# Side-chain changes in an antibody Fv against a YCII-related domain-containing protein

An arginine on a strand of the target, a YCII-related domain-containing protein, marks the binding site: the antibody's light chain both rests against it and hydrogen-bonds to it through the main chain. The heavy chain mostly covers helices. All structures and outcomes here are computed predictions, not measurements.

Target sequence: MRFDQHTVVLLGRPDDPPELPLDAADRIQQAHLAHQAGLVEQGAVLAAGPFLDGDDPRFTGFAVLSVDPQMARELYANDPAVSAGQLVARVLSWQVPEGVLRFAEVPVPTAMLETASGD

Starting Fv: VH: EVQLVESGGGLVKPGGSLRLSCAASGFTISDYNMHWVRQTPEKRLEWVATILAVPDITYFPDSVKGRFTISRDNAKNSLYLQMNSLRAEDTAVYYCARDGISLENGQRIRFLVWGQGTTVTVSS VL: DIVMTQTPLSLSVTPGQPASISCKSSQRLEMLDGLDRLNWYLQKPGQSPQLLIYYASNRFSGVPDRFSGSGSGTDFTLKISRVEAEDVGVYYCMQHKKLPYTFGGGTKVEIK

This is the structural model for those sequences.
């Protein structure tokens, strides 16, 4: 059996993050989302999203990347939420059977013409 | 090359005000978290202020909160520390500092780049 | 606040001999990524501080390999395998896990 390797980033809340006013929290969240969207547009992030629920509420989100772990660390070091101490990014290498995962290359103009991503 | 140059230090009486400047070159100041760190006459290092790159939220320790403000002027590529209601214990060398990212492993580094410092003396 | 305690306060070292500096934090500095938020700085006479070690054990680019950092959790050590004249100055540890960021009191290293 052949395997694909993916770089993944696990996002979580650090212990005792810097205190924020409510409006500042919203601004950091918007900046984080904009940074993530930019990485998707550049093709560096293949899929990403928040966890809705989970056994450990410290973990907030997950991303699959097309770049190696070194580059992933650099990209997420520049994430505004990571930079502001509101998120911590853990970079991992993940192996799956070849072809099990498939990612959309561009935003789909219509769903009828292309296979849509499950994000 | 990346460089930080502080200015604006001097002698001031207790209760007075002073504005420190930090001119940045070799990088765009709005892209980085920026800080002020001071060194007391006893050679203790103390963090004094932070301004985040995005969004530009500020943080201060309790010892200066309400008296100091930090700001930047992106057009002049400069960082400022406005110090009001100065006290004798604010006497120190004030350094401007910038975060960085390691070229070898991509990890964030707090207080990577330092300026040469500017001396503030608060005395009657 | 996280208190950083450095020992010893000063060292007088014969050139070529090893030196060891201890830094203890009042709280664990590790976060969920497994990294300890602990840096080491050297301030040479008349200069501003300069980074030596970040995340407890990573030597910054251009720092000689005679400098090494070790430890985890609350106990950290900076070692200089063979002290040279250019290593004279004050060494500081610093935690950046939690605001306010705090420094150790410093360890002055001198040559005998």
């Amino acid at each position: 059996m052949r395997f694909d390797q993916h770089t993944v980033v696990l996002l979580g809340r650090p212990d005792d993050p810097p205190e924020l006013p409510l409006d500042a929290a919203d601004r950091i969240q918007q900046a984080h989302l904009a940074h993530q969207a930019g990485l998707v547009e550049q093709g560096a992030v293949l899929a990403a999203g928040p966890f809705l629920d989970g056994d450990d509420p410290r973990f907030t989100g997950f991303a699959v990347l097309s770049v190696d772990p070194q580059m992933a660390r650099e990209l997420y070091a520049n994430d505004p939420a990571v930079s502001a101490g509101q998120l911590v990014a853990r970079v991992l290498s993940w192996q799956v059977p070849e072809g099990v995962l498939r990612f959309a290359e561009v935003p789909v103009p219509t769903a009828m013409l292309e296979t849509a991503s499950g994000d | 090359e990346v460089q930080l140059v502080e200015s604006g230090g001097g002698l001031v009486k207790p209760g007075g005000s002073l504005r420190l400047s930090c001119a940045a070159s070799g990088f765009t100041i709005s892209d980085y978290n920026m800080h002020w760190v001071r060194q007391t006459p006893e050679k203790r290092l103390e963090w004094v202020a932070t301004i985040l790159a995005v969004p530009d939220i500020t943080y201060f320790p309790d010892s200066v909160k309400g008296r100091f403000t930090i700001s930047r002027d992106n057009a002049k590529n400069s960082l400022y520390l406005q110090m009001n209601s100065l006290r004798a214990e604010d006497t120190a060398v004030y350094y401007c500092a910038r975060d960085g990212i390691s070229l070898e492993n991509g990890q964030r580094i707090r207080f990577l780049v330092w300026g040469q410092g500017t001396t503030v003396t608060v005395s009657s | 606040d996280i208190v950083m305690t450095q020992t010893p306060l000063s060292l007088s070292v014969t050139p070529g001999q090893p030196a060891s500096i201890s830094c203890k934090s009042s709280q664990r500095l590790e976060m969920l990524d497994g990294l300890d938020r602990l840096n080491w700085y050297l301030q040479k006479p008349g200069q501003s501080p300069q980074l030596l070690i970040y995340y407890a054990s990573n030597r910054f680019s251009g720092v000689p390999d005679r400098f090494s950092g070790s430890g985890s959790g609350t106990d950290f050590t900076l070692k200089i395998s063979r002290v040279e004249a250019e290593d004279v100055g004050v060494y500081y540890c610093m935690q950046h896990k939690k605001l306010p960021y705090t420094f150790g009191g410093g360890t002055k290293v001198e040559i005998k």

Binder residues carry the prefix H: (heavy) or L: (light), and unprefixed residues belong to the target. Numbering is sequential along each chain. Each variant is built on and compared with the template, the best design so far, which is initially the starting Fv.

## H:p.Asn105Asp + L:p.Met31Tyr

Predicted affinity for this variant goes down sharply. In the template, H:Asn105 in CDR-H3 grazes Gln70 and Arg73, and L:Met31 in CDR-L1 lies against the loop residue Pro14. The variant has no reliable modelled pose, so its contacts are unknown. Either the added negative charge or the bulkier ring could be responsible, and neither change is kept.

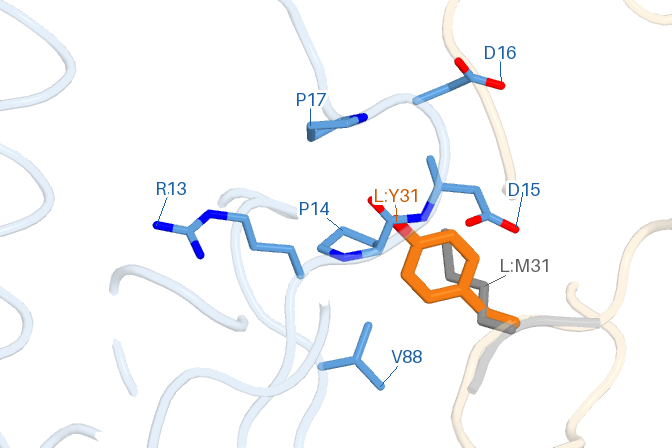
L:p.Met31Tyr laid onto the template's pose near Pro14, Asp16 and Val88, with the old side chain gray, the new one orange and target residues blue. The close-ups each come from a single predicted structure, whose polar contacts are dashed; the description keeps to bonds found in a majority of the models.

## H:p.Leu103Lys

This variant's modelled affinity, compared with that of the template, is much higher. H:Leu103 in CDR-H3 makes only marginal contact with the helix residues Gln70 and Glu74, whereas H:Lys103 hydrogen-bonds to Gln70 through its backbone. That bond does not involve the amine, so the side chain's role is an inference: a positive, water-compatible group probably suits the neighborhood of Glu74 better than a poorly buried leucine. The variant becomes the template.

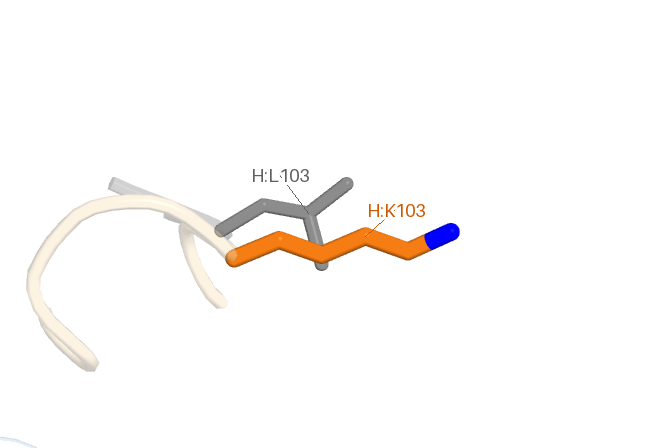
H:p.Leu103Lys, with no target residue near enough to be drawn.

## H:p.Pro55Tyr + H:p.Arg108Gln

The model output for this pair is essentially unaltered binding. H:Pro55 in CDR-H2 sits against the helix residues Arg27 and Ile28. Tyrosine keeps both contacts and adds a hydrogen bond to the Arg27 backbone. In CDR-H3, H:Gln108 preserves the arginine's bond to the Ala77 backbone but leans on Ala77 instead of Ser83.

Elsewhere, H:Val54 reaches Ile28, while the H:Asn33–Ser83 hydrogen bond, the H:Asp56–Arg27 salt bridge and the H:Ile57–Ala24 contact disappear. Gains and losses plausibly cancel, and the template stands.

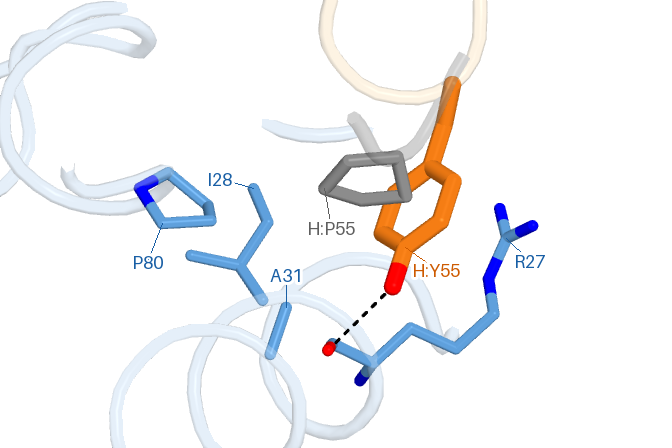
H:p.Pro55Tyr with Arg27, Ile28, Ala31 and Pro80.

## H:p.Asn105Thr

With this change, affinity for the target is expected to increase. Where asparagine only brushes Gln70 and Arg73, H:Thr105 forms a hydrogen bond from its backbone to Arg73. In addition, H:Lys103 gains a salt bridge with Glu74, H:Ile101 meets the same glutamate, and H:Leu52 meets Ser83. The β-branched threonine may favor a CDR-H3 shape that fits the helix more closely. This variant is the new template.

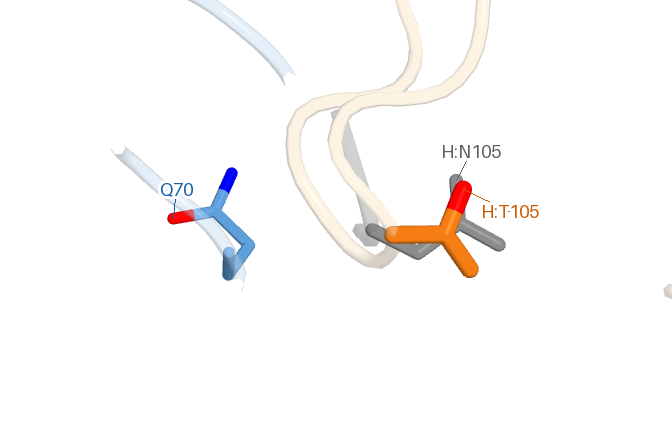
H:p.Asn105Thr beside Gln70.

## L:p.Leu32Phe + L:p.Asp33Asn

In short, the prediction for this pair is much worse. L:Leu32 nestles among Gly12, Arg13, Arg58, Phe59 and Val88, with its backbone bonded to Arg90. L:Asp33 lies against Val88 and Arg90. The variant cannot be placed on the target with confidence. Crowding by the ring and loss of negative charge beside Arg90 are both possible causes, which this variant cannot separate. Both changes are dropped.

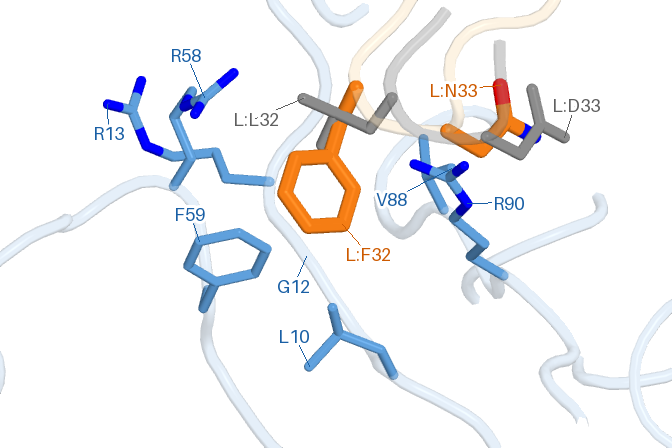
L:p.Leu32Phe + L:p.Asp33Asn with Gly12, Arg58, Phe59, Val88 and Arg90.

## L:p.Met31Phe

The computed effect of this change is strongly unfavorable for binding. L:Met31 touches Pro14 and Val88 in the current template, and phenylalanine leaves no dependable pose. Together with the earlier tyrosine variant, this suggests that hydrophobicity alone is insufficient: a flexible, unbranched chain may fit where a rigid ring does not. Methionine stays.

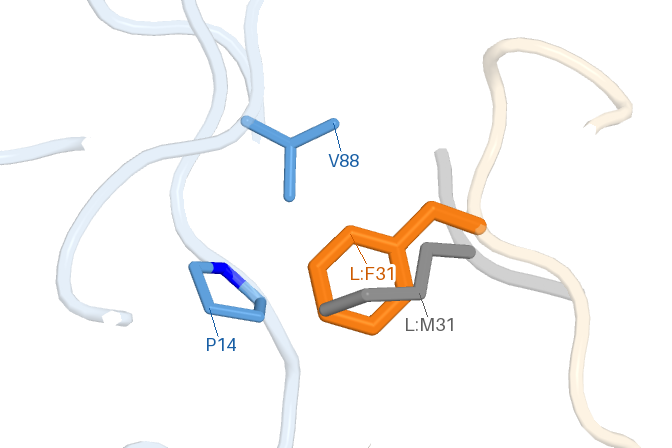
L:p.Met31Phe laid onto the template's pose, with Pro14 and Val88.

## H:p.Pro55Leu + H:p.Ser102Asn

Predicted affinity for this variant falls steeply. H:Leu55 retains proline's contact with Arg27 but not with Ile28. H:Ser102 lightly touches Gln70 and Glu74, whereas asparagine finds no consistent partner.

H:Tyr59 gains a hydrogen bond to the Glu19 backbone, but H:Asn33 and H:Leu52 both release Ser83, and the H:Asp56–Arg27 salt bridge breaks. The heavy chain appears to shift, although neither change can be singled out as the cause. The template is retained.

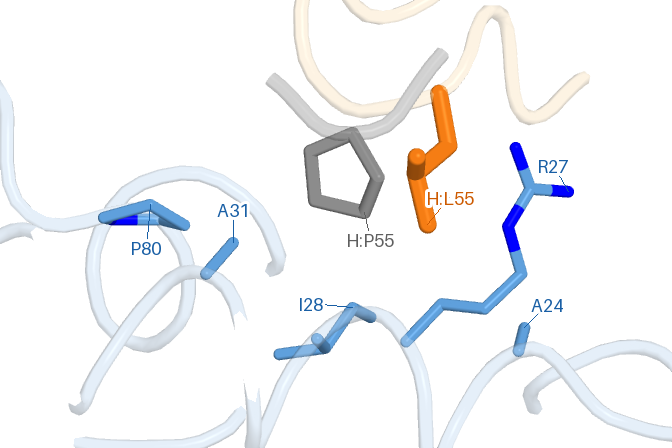
H:p.Pro55Leu with Ala24, Arg27, Ile28 and Pro80.

## L:p.Asp33Thr

Modelled affinity for this variant is far lower than the template's. Aspartate lies against the strand residues Val88 and Arg90, and with threonine no credible complex emerges. Threonine adds a branch and, like the earlier asparagine, removes the charge. The simplest reading of both variants is that a carboxylate beside Arg90 matters, even though the modelled contact is packing rather than a salt bridge. Aspartate stays.

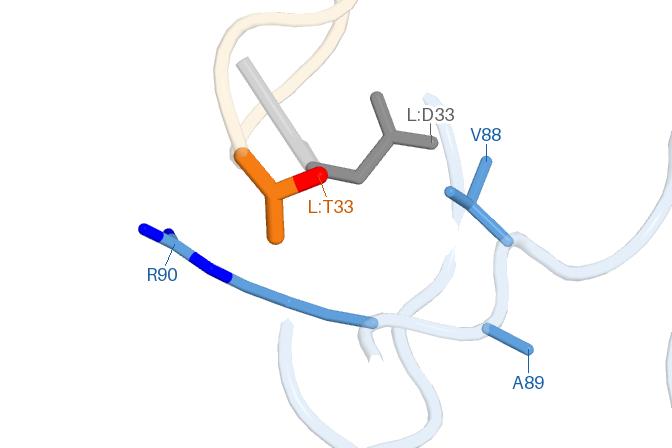
L:p.Asp33Thr laid onto the template's pose, with Val88, Ala89 and Arg90.

## H:p.Ile57Leu

The model reports impaired binding for this change. Both isomers contact Ala24 and Ile28 from CDR-H2, so the visible differences lie nearby. H:Tyr59 loses its contact with Leu20 and its hydrogen bond to the Ala84 backbone, and H:Leu52 parts from Ser83. In this template, isoleucine's shape may help position its neighbors. The change is not carried forward.

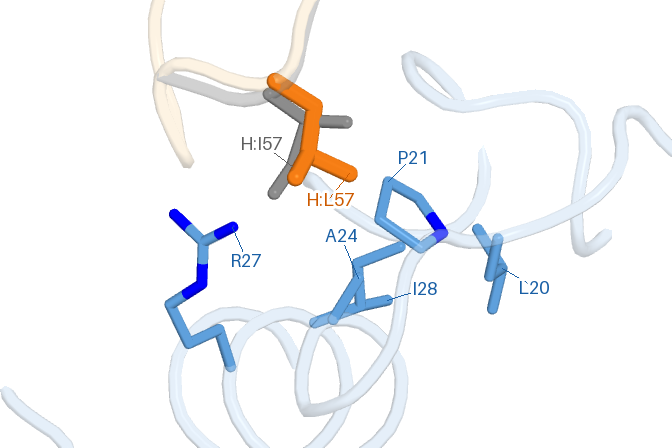
H:p.Ile57Leu with Leu20, Pro21, Ala24 and Ile28.

## H:p.Gly106Arg + L:p.Asp33Asn

With these changes, affinity is expected to decrease greatly. H:Gly106 shares a main-chain hydrogen bond with Glu74, a close approach that may leave little room for arginine. L:Asn33 again removes the charge beside Arg90. No trustworthy pose is available, and because the light-chain change could account for the whole loss, the cost of H:Arg106 remains unknown. Neither is adopted.

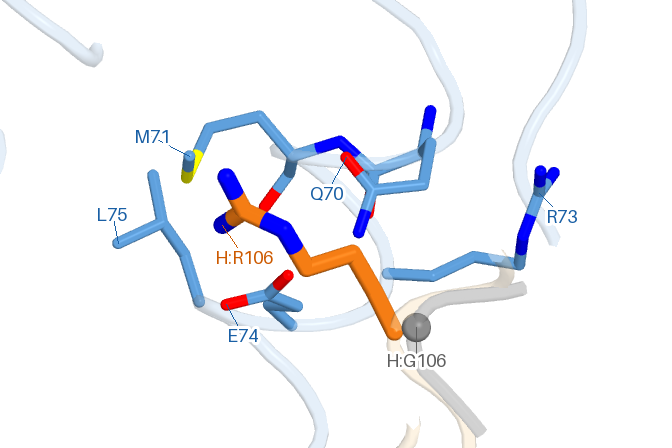
H:p.Gly106Arg laid onto the template's pose, with Gln70, Arg73 and Glu74.

## H:p.Ile101Leu

In a word, the prediction for this change is worse. H:Ile101 in CDR-H3 spans Glu74 and Ala77, about a helical turn apart, while leucine reaches only Glu74. The two side chains have the same size, so the position of the branch probably determines whether the small Ala77 is covered. Isoleucine stays.

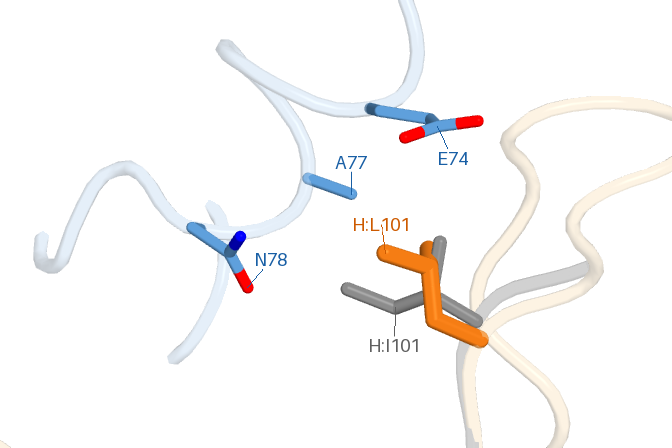
H:p.Ile101Leu with Glu74, Ala77 and Asn78.

## H:p.Pro55Leu + L:p.Gly34Glu

The computed effect of this pair is favorable for binding. H:Leu55 rests on Ala24 and Arg27, where proline rests on Arg27 and Ile28. L:Gly34 has no stable contact, and glutamate just reaches Arg90. H:Val54 gains Ile28 and H:Tyr59 bonds to the Glu19 backbone, while H:Asn33 and H:Leu52 lose Ser83 and H:Asp56 loses its salt bridge with Arg27.

The same losses occur when H:Leu55 is paired with H:Asn102, so they do not explain the opposite outcomes. Extra negative charge near Arg90 may help, but neither change is tested alone. Both enter the template.

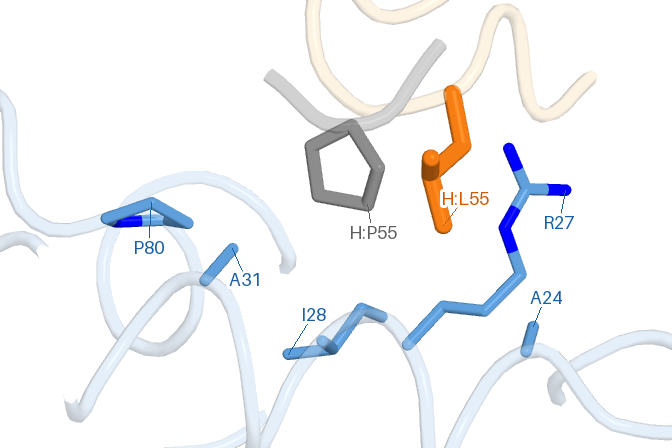
H:p.Pro55Leu with Ala24, Arg27, Ile28 and Ala31.

## H:p.Ile57Leu on the H:Leu55 template

Predicted affinity for this variant stays about the same. H:Ile57 now contacts the loop residue Pro21 instead of Ala24 and Ile28. Leucine does likewise, although H:Val54 loses Ile28. Branching seems to matter less against Pro21 than against the helix, which illustrates how the effect of a change depends on its surroundings. The template keeps isoleucine.

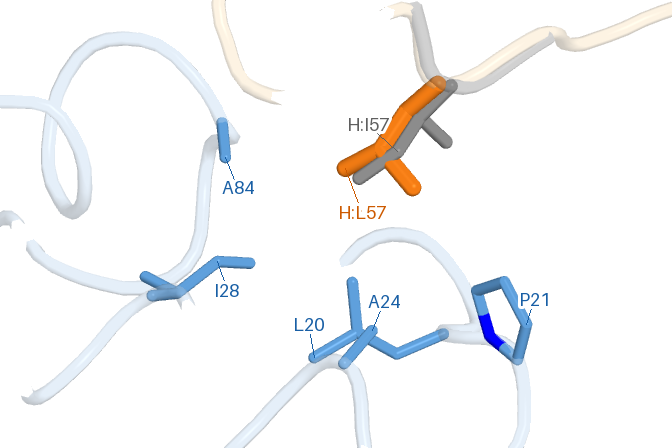
H:p.Ile57Leu with Leu20, Pro21, Ala24, Ile28 and Ala84.

## L:p.Leu32Phe

This variant's modelled affinity is similar to the template's. Phenylalanine preserves the contacts with Gly12, Phe59 and Val88, and its backbone still bonds to Arg90. It exchanges Arg13 and Arg58 for packing against Leu10, Leu11 and Arg90.

The site thus appears to accept either hydrophobic residue. This points to L:Asn33 as the likelier problem in the earlier pairing with L:Phe32, though the template has since changed. Leucine is retained.

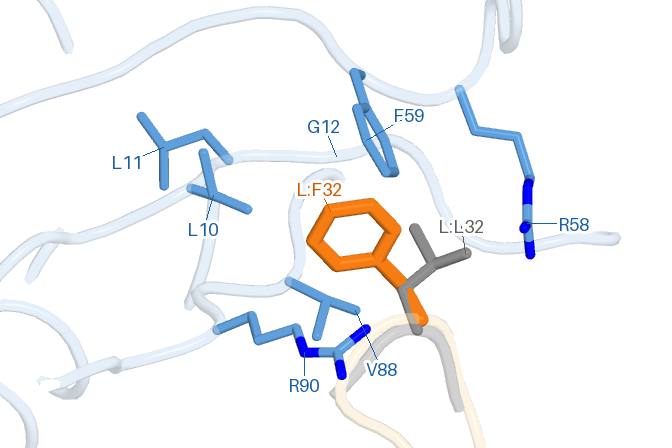
L:p.Leu32Phe with Leu10, Leu11, Gly12, Phe59, Val88 and Arg90.

## H:p.Leu55Lys

The model output for this change is severely impaired binding. Leucine contacts Ala24 and Arg27, and lysine keeps only Arg27. H:Ile57 gains Ile28 and H:Arg108 gains packing against Ser83, but L:Leu32 loses Val88. A positive charge beside Arg27, combined with reduced nonpolar contact at this position, is a plausible cause. Leucine stays.

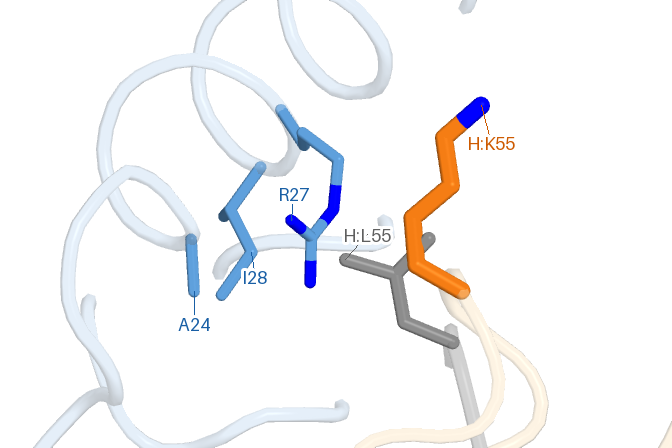
H:p.Leu55Lys with Ala24, Arg27 and Ile28.

## H:p.Ile57Arg

With this change, affinity is expected to drop substantially. Isoleucine lies against Pro21, and the arginine variant yields no reliable pose. A long, charged side chain probably suits the nonpolar surface around Pro21, Ala24 and Ile28 poorly. The template is unchanged.

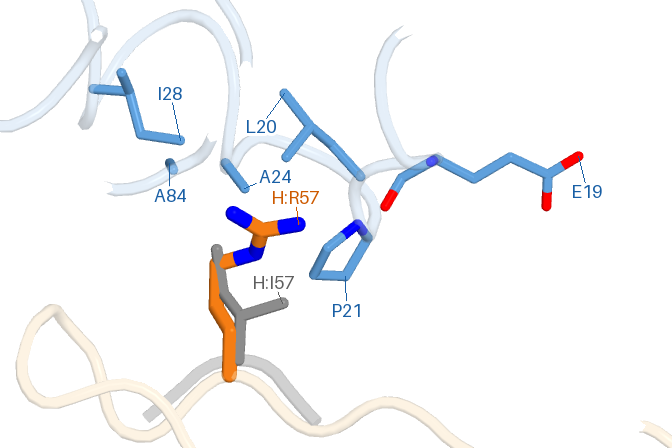
H:p.Ile57Arg laid onto the template's pose, with Leu20, Pro21, Ala24 and Ile28.

## H:p.Pro55Leu + H:p.Leu103Lys + H:p.Asn105Thr + L:p.Gly34Glu

The best design overall carries these four changes. Its predicted binding is far better than that of the starting Fv, and its interface is modelled with confidence.

Final Fv: VH: EVQLVESGGGLVKPGGSLRLSCAASGFTISDYNMHWVRQTPEKRLEWVATILAVLDITYFPDSVKGRFTISRDNAKNSLYLQMNSLRAEDTAVYYCARDGISKETGQRIRFLVWGQGTTVTVSS VL: DIVMTQTPLSLSVTPGQPASISCKSSQRLEMLDELDRLNWYLQKPGQSPQLLIYYASNRFSGVPDRFSGSGSGTDFTLKISRVEAEDVGVYYCMQHKKLPYTFGGGTKVEIK

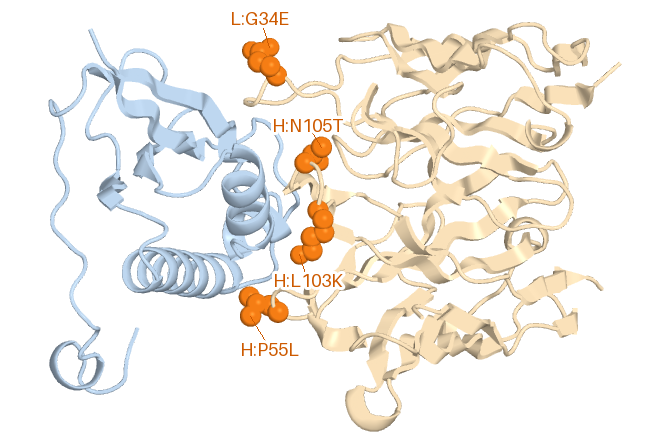
The whole final complex, with the target pale blue, the binder pale orange and side chains that differ from the start as orange spheres.

## What the target wants from a binder

In CDR-L1, the predictions favor flexible L:Met31 against Pro14 and Val88, leucine or phenylalanine at L:32, and acidic L:Asp33 beside Arg90. L:Glu34 may add to the attraction. In CDR-L3, L:Lys98 forms a salt bridge with Asp16 and L:Leu99 covers Pro18, though neither is varied.

In CDR-H2, they favor uncharged packing: leucine at H:55, at least alongside L:Glu34, and an aliphatic residue at H:57, where isoleucine is safer. H:Leu52, H:Val54 and H:Tyr59 complete this surface. In CDR-H3, they favor H:Ile101 over Ala77, H:Lys103 near Glu74 and threonine at H:105, with H:Arg108 bonding to Ser83 and the Ala77 backbone.

The predictions argue against aromatic rings at L:31, loss of the acid at L:33, leucine at H:101, and positive charge at H:55 or H:57.